Nanobody recognition of 7,8-dihydroneopterin aldolase

The target is bacterial 7,8-dihydroneopterin aldolase, an enzyme of folate biosynthesis. Its site is a largely helical surface bordered by loops, where alanines and leucines lie among polar and acidic residues. All structures and binding effects described here are predicted by computation, and none is measured in the laboratory.

Target sequence: MEPGSQDRISVRGMLFLARHGVNLDERLEPQPFEIDVDLHKNLSGASASDELADTIDYSALFSLVGTIVEGQSFRLIESLAAAIADAVLAETDATAVDVRVRKPRAPLPGPFETVEVAIHRDRAE

Starting nanobody sequence: QLQLVESGGGLVQAGGSMRLSCAASRNIKFYSLGWHRQAPGKQRELVAKIVLGGTLYADSVKGRFTISRDNTKNTVYLQMNSLKVEDTAVYYCAAYLMKRNEWYWGQGTQVTVSS

The predicted pose of the binder on its target:
């Protein structure tokens, strides 16, 4: 295993009130969504330099995710997760990204803890 | 180094419309882009932000302002409709390169809304 090949930066448990779902009431009334993002990136440069410019600012990542989660209404949380992954790969130098979207108030017919969609994307060549 | 130049500002009557443009010196594809404004005696505030897959607006401008970008022209736009006197400010184009944690700002363009 190459040094730094499993390095990552994670922001987990990002909570937003947003309107994602197929039902009309879901598109009109906000409900909670919880987001995890793992950015895969070799961190040896930042570790050596101790410079913010050599890493990814956690506040900026949170803001990027929030802009997408709050900036439109998707019917499917799969589409939301894909949009987040695409934006992270476009706006950072991450080599891969994992995105998890949790929808704890999904309209299921019985008790549950949450519904979760998880997507992994590698940077194309 | 990315340079940003705003244009399109000026004087407009309340209820009118105006479009701001921000020309970038480099490809803007990899940037988070936005417009901020600063009224006299007030702090600079975010007006609108555009990223891949989303836009965000200040509550005070929702439904009246639209941010967009044209990557082929390296230009960011702010369409401002139904202008109010309260929209009077210097408007700044901003770009953020997350890969390097670097902010770039234009020098601003004055927008004045008269009653």
């Amino acid at each position: 295993m190459e040094p730094g090949s499993q390095d990552r930066i994670s922001v987990r448990g990002m909570l937003f009130l947003a309107r994602h779902g197929v039902n009309l009431d879901e598109r009109l009334e906000p409900q909670p969504f919880e987001i995890d993002v793992d950015l895969h990136k070799n961190l040896s440069g930042a570790s050596a330099s101790d410079e913010l410019a050599d890493t990814i600012d956690y506040s900026a990542l949170f803001s990027l995710v929030g802009t997408i989660v709050e900036g439109q209404s998707f019917r499917l949380i799969e589409s939301l997760a894909a949009a987040i992954a695409d934006a992270v790969l476009a706006e950072t130098d991450a080599t891969a990204v994992d995105v998890r979207v949790r929808k704890p108030r999904a309209p299921l017919p019985g008790p549950f803890e949450t519904v979760e969609v998880a997507i992994h994307r590698d940077r194309a060549e | 180094q990315l340079q940003l130049v705003e244009s399109g500002g000026g004087l407009v009557q309340a209820g009118g419309s105006m479009r701001l443009s921000c020309a970038a010196s480099r490809n803007i594809k990899f940037y988070s882009l936005g417009w901020h404004r600063q009224a006299p005696g007030k702090q600079r505030e975010l007006v609108a932000k555009i990223v891949l897959g989303g836009t965000l607006y200040a509550d005070s401008v929702k439904g009246r302002f639209t941010i967009s970008r044209d990557n082929t022209k390296n230009t960011v736009y702010l369409q401002m409709n139904s202008l109010k006197v309260e929209d009077t400010a210097v408007y700044y184009c901003a770009a953020y390169l997350m890969k390097r944690n670097e902010w770039y700002w234009g020098q601003g363009t004055q927008v004045t809304v008269s009653s």

Residues are numbered sequentially along each chain, without an antibody numbering scheme. Each variant is made from and compared with the template, the best design so far, which is initially the starting nanobody. All edits are in the binder.

Phe30Ser removes an aromatic ring from CDR1 that only grazes target Ala90 and Glu91. Predicted binding is stronger, and the edit enters the template. Serine meets the same residues just as lightly, so the contacts do not explain the gain.

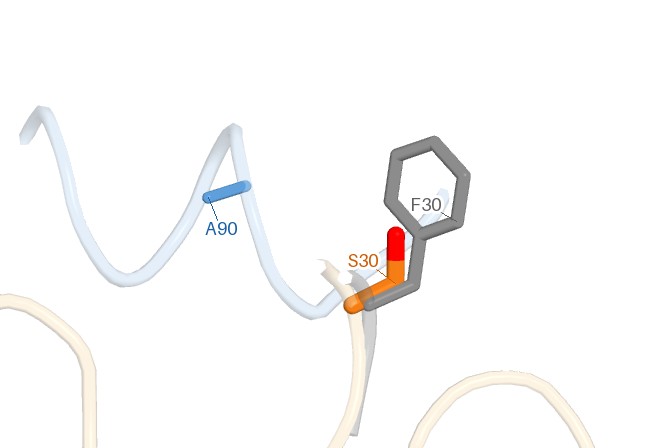
Phe30Ser beside target Ala90, with the old side chain in gray, the new one in orange and the target in blue. In every panel, a dashed line is a polar contact in that particular model; the description keeps to bonds found in a majority of the models.

Val51Ser changes a CDR2 residue that rests against target Leu64, Thr67 and Ile68. The variant is predicted to bind much more weakly and has no reliable modelled position on the target. A small hydroxyl side chain is probably a poor cover for this mostly nonpolar stretch of helix.

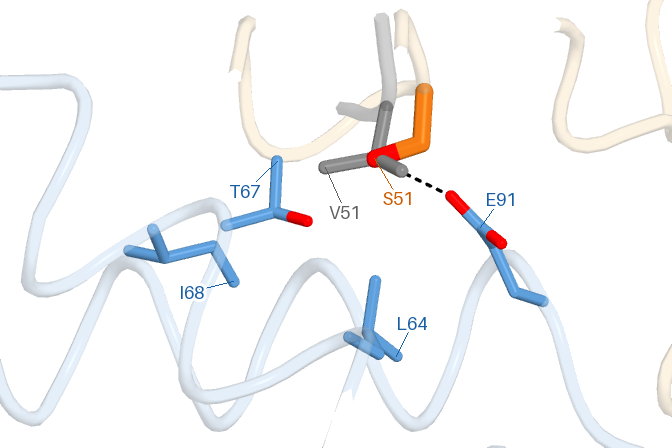
Val51Ser with target Leu64, Thr67, Ile68 and Glu91.

In CDR1, Ser32Lys replaces a serine that hydrogen-bonds to target Glu91. Predicted binding falls sharply, and no dependable complex emerges. Although lysine could in principle pair with glutamate, it may be too long for the space that serine occupies.

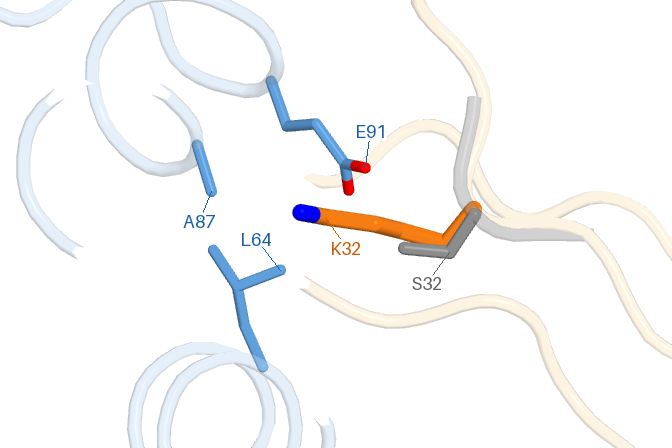
Ser32Lys laid onto the template's pose, with target Leu64, Ala87 and Glu91.

Leu56Lys puts a positive charge in CDR2 where leucine brushes target Thr67 and Glu70. The result is much weaker predicted binding. The binder's placement becomes uncertain, and leucine's light contacts do little to explain so large a loss.

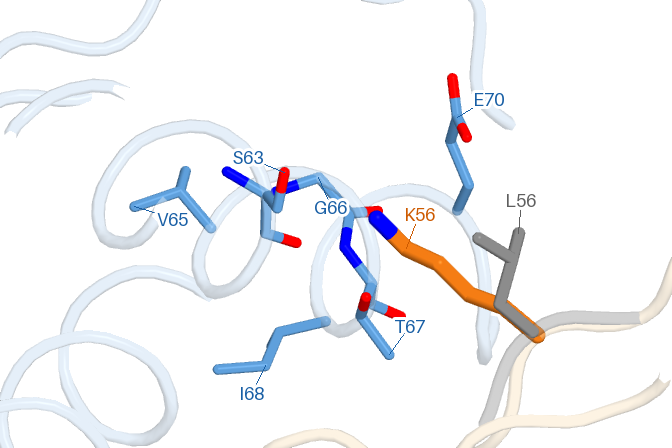
Leu56Lys superposed on the template's pose, near target Ser63, Thr67, Ile68 and Glu70.

Lys49Ile removes a charge from CDR2, at a residue that in this template lies at the edge of contact with target Ser63, Leu64 and Thr67. Binding is predicted to be far weaker, with no trustworthy arrangement of the two chains. Isoleucine may lack the reach and polar tip needed beside the target's hydroxyl groups.

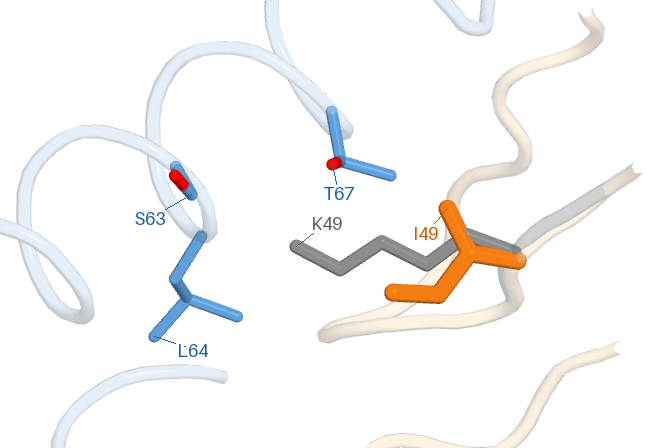
Lys49Ile laid onto the template's pose, with target Ser63, Leu64 and Thr67.

Gly54Tyr adds a large side chain where a CDR2 glycine skims target Thr67, Ile68 and Gln72. Predicted binding strengthens, and the template now carries both Ser30 and Tyr54. The tyrosine lies against target Ile68, Gln72 and Ala83, probably covering surface that glycine leaves open. Its neighbours also adjust. Binder Lys49 gains a hydrogen bond to target Thr67, and binder Val51 trades contact with target Ile68 for Glu91. Binder Leu52 gains target Ala90, while losing its contact with Asp86 and a backbone hydrogen bond to Glu91.

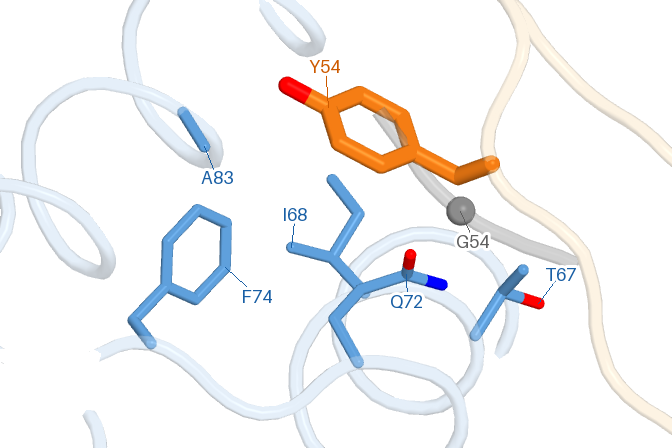
Gly54Tyr among target Thr67, Ile68, Gln72, Phe74 and Ala83.

Leu52Pro alters the CDR2 leucine that now covers target Ala87, Ala90 and Glu91. Predicted binding is much weaker, and the binder cannot be placed with confidence. Proline has less reach and restricts the backbone, so it may both uncover the alanines and distort the loop.

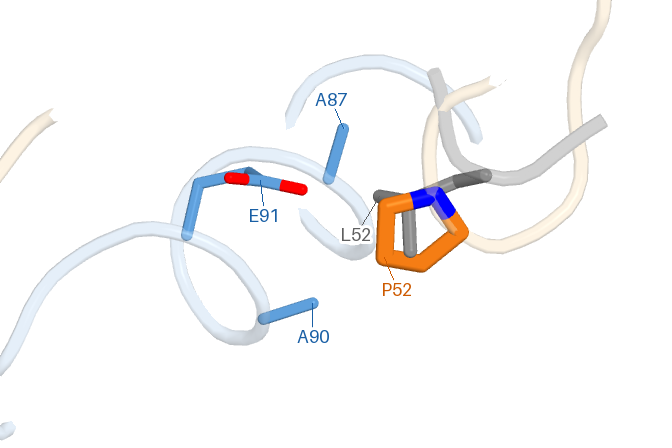
Leu52Pro facing target Ala87, Ala90 and Glu91.

In CDR3, Asn101His enlarges a residue in faint contact with the target's own Leu52 and Asp57. This weakens predicted binding. Yet histidine hydrogen-bonds to the target backbone at Leu52 and Thr55 and contacts target Leu52, Ala53, Ile56 and Asp57, while binder Tyr96 gains a hydrogen bond to that aspartate. Binder Met98, however, loses contact with target Leu64. The added polar bonds may not repay the loss of nonpolar packing and the cost of displacing water.

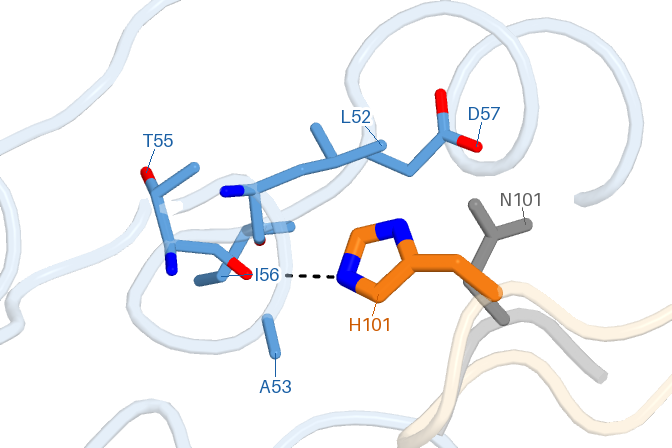
Asn101His with target Leu52, Ala53, Thr55, Ile56 and Asp57.

Tyr54Phe takes the hydroxyl off the ring that meets target Ile68, Gln72 and Ala83. The prediction is for weaker binding. Phenylalanine keeps the first two contacts but meets target Phe74 in place of Ala83, and the backbone of binder Thr55 loses its hydrogen bond to target Gln72. The hydroxyl may help to seat the ring and the adjoining loop.

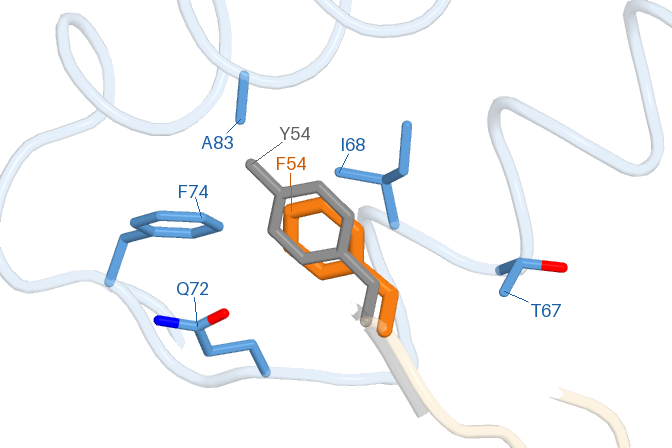
Tyr54Phe with target Ile68, Gln72, Phe74 and Ala83.

Tyr54Leu exchanges the same ring, set against target Ile68, Gln72 and Ala83, for a branched aliphatic chain. Here predicted binding is far weaker. Leucine retains Ile68 and Gln72 but misses Ala83. Binder Val51 also parts from target Leu64 and Glu91, and binder Leu52 from target Ala90, which suggests that position 54 influences how much of CDR2 settles onto the site.

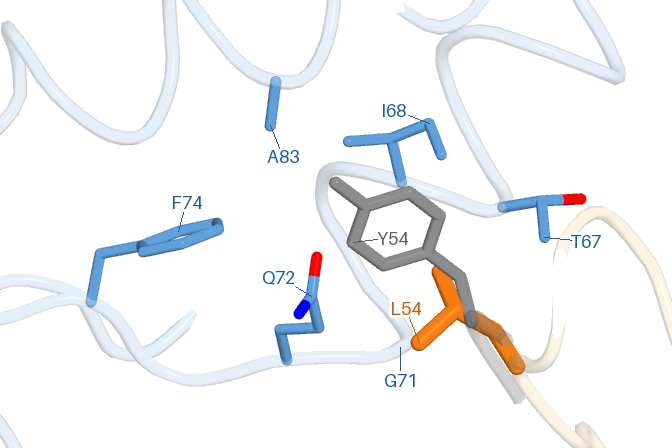
Tyr54Leu near target Ile68, Gly71, Gln72 and Ala83.

Leu52Phe places an aromatic ring where the binder's leucine meets target Ala87, Ala90 and Glu91. Predicted binding declines. The ring keeps these partners and adds target Asp86, and binder Asn101 gains a hydrogen bond to the backbone of target Leu52. These contacts do not account for the loss, though a rigid ring may fit the helix less comfortably.

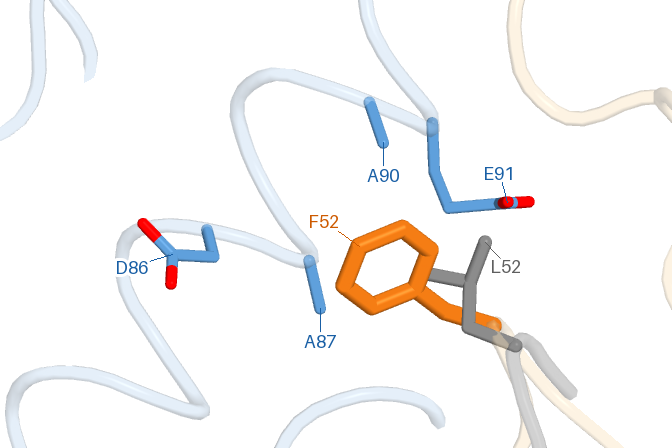
Leu52Phe beside target Asp86, Ala87, Ala90 and Glu91.

Leu56Asn substitutes an amide for a leucine that, in the present template, leans on target Thr67 and Glu70. Modelled binding is weaker. Asparagine hydrogen-bonds to Glu70, but binder Tyr54 shifts from target Ala83 to Phe74, binder Val51 leaves target Leu64, and binder Thr55 loses its backbone bond to target Gln72. Since lysine also fares poorly here, nonpolar packing probably steadies the loop better than a polar partner for the glutamate does.

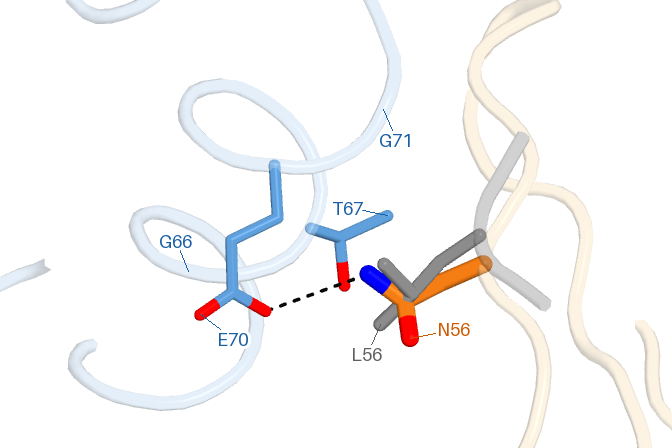
Leu56Asn with target Gly66, Thr67, Glu70 and Gly71.

Met98Asn shortens a CDR3 side chain nestled among target Ala60, Leu61, Leu64, Glu91 and Thr92. A large drop in predicted binding follows, leaving the geometry of the complex unresolved. A short polar amide is unlikely to fill this largely hydrophobic space as methionine does.

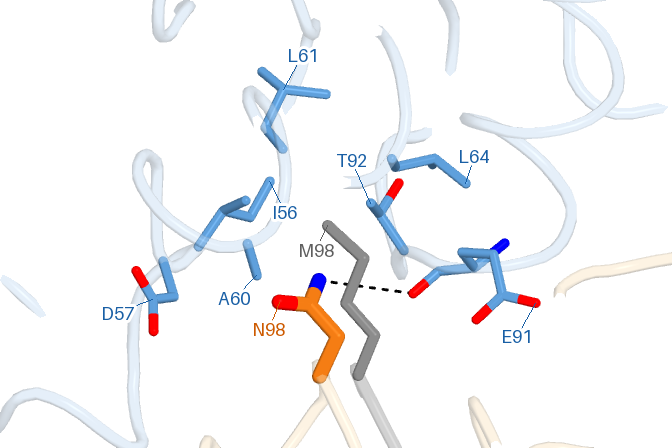
Met98Asn among target Ala60, Leu61, Leu64, Glu91 and Thr92.

Tyr54Ile sets a beta-branched residue in place of the ring that spans target Ile68, Gln72 and Ala83. Predicted binding is weaker than the template's. Isoleucine contacts target Thr67, Ile68, Gly71 and Gln72 without reaching Ala83, and binder Val51 and Leu52 lose the same contacts as in Tyr54Leu. Its extra hold on Thr67 and Gly71 may be why it costs less than leucine.

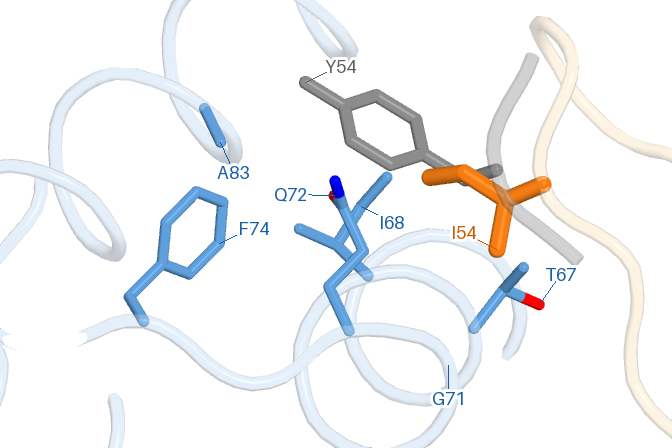
Tyr54Ile with target Thr67, Ile68, Gly71, Gln72 and Ala83.

Tyr54Asn offers a small amide to the tyrosine's partners, target Ile68, Gln72 and Ala83. Computed binding is much weaker, and no convincing bound structure results. Asparagine has neither the ring's reach nor the nonpolar surface that probably suits Ile68.

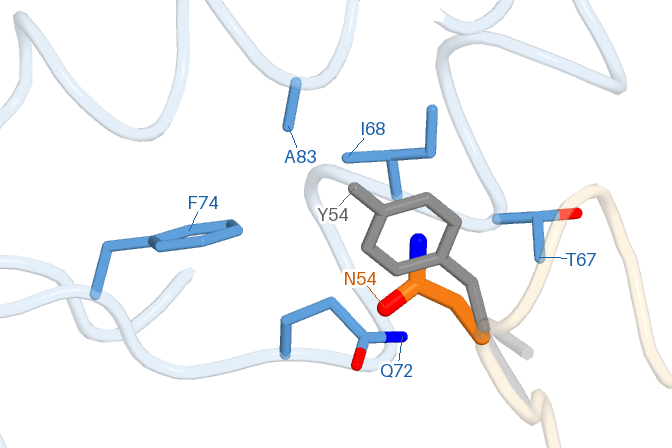
Tyr54Asn superposed on the template's pose, with target Ile68, Gln72, Phe74 and Ala83.

Leu52Asn gives the binder a polar side chain of similar size where leucine covers target Ala87, Ala90 and Glu91. The variant is predicted to bind more weakly. Asparagine still meets Ala87 and Glu91 but loses Ala90, and its amide is presumably a poorer match for alanine methyl groups.

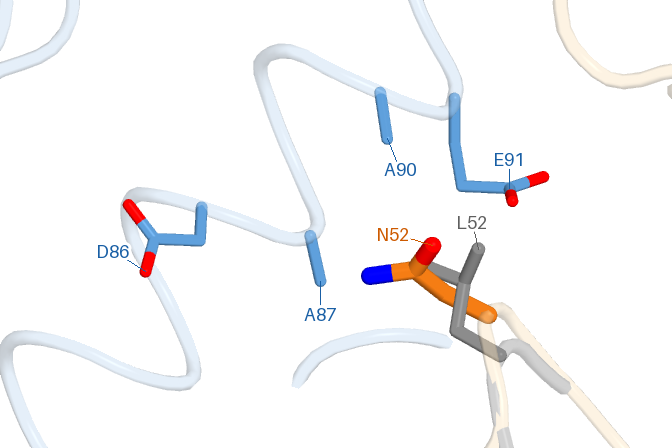
Leu52Asn facing target Asp86, Ala87, Ala90 and Glu91.

Met98Tyr brings a ring into the space that methionine occupies between target Ala60, Leu61, Leu64, Glu91 and Thr92. Predicted binding weakens greatly. Tyrosine keeps Ala60, Leu64 and Glu91 but misses Leu61 and Thr92, and binder Thr55 loses its backbone bond to target Gln72. New hydrogen bonds from binder Asn101 to the target backbone at Leu52, Thr55 and Asp57 do not compensate. Flexible methionine probably follows contours that a flat ring cannot.

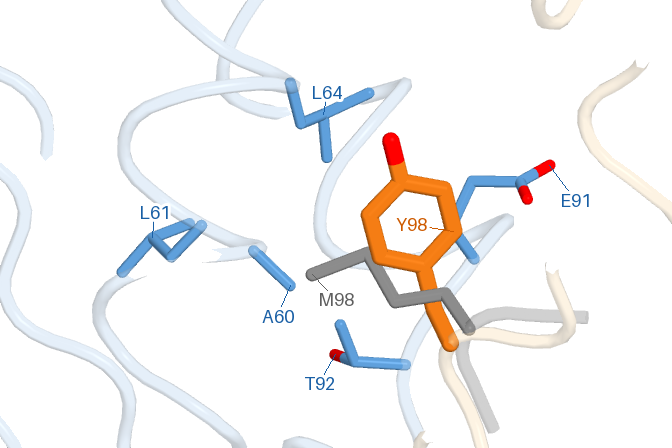
Met98Tyr among target Ala60, Leu61, Leu64, Glu91 and Thr92.

The best design of the series carries Phe30Ser and Gly54Tyr. Its predicted binding is much stronger than that of the starting nanobody, and its interface is modelled with moderate confidence.

Final nanobody sequence: QLQLVESGGGLVQAGGSMRLSCAASRNIKSYSLGWHRQAPGKQRELVAKIVLGYTLYADSVKGRFTISRDNTKNTVYLQMNSLKVEDTAVYYCAAYLMKRNEWYWGQGTQVTVSS

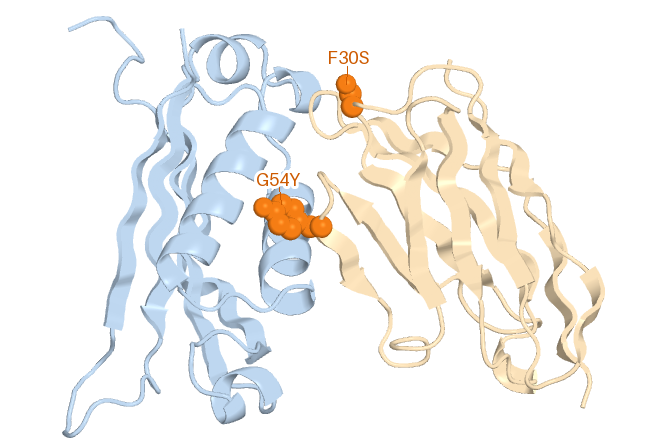
The final complex, with the target in pale blue, the binder in pale orange and the side chains from Phe30Ser and Gly54Tyr as orange spheres.

The predictions favor a binder that fits CDR2 and CDR3 closely to the nonpolar parts of the target's helices. In CDR2 they prefer tyrosine at position 54, reaching across target Ile68 and Gln72 to Ala83, over every alternative tried. Around it they favor aliphatic side chains: Val51 against target Leu64 and Thr67, Leu52 over target Ala87 and Ala90, and Leu56 along target Thr67 and Glu70. In CDR3, flexible, nonpolar Met98 suits the space beside target Leu61 and Leu64. Polar support in the final model comes from binder Lys49 and the Thr55 backbone, bonded to target Thr67 and Gln72 respectively. In CDR1, serine is preferred to phenylalanine at position 30 and to lysine at 32.

The predictions disfavor polar replacements at the nonpolar positions, proline at binder position 52, and rings at 52 or 98. A nearby glutamate is not reason enough to introduce lysine, and added hydrogen bonds at the rim do not improve predicted binding when packing by binder Val51, Tyr54 or Met98 is lost in exchange.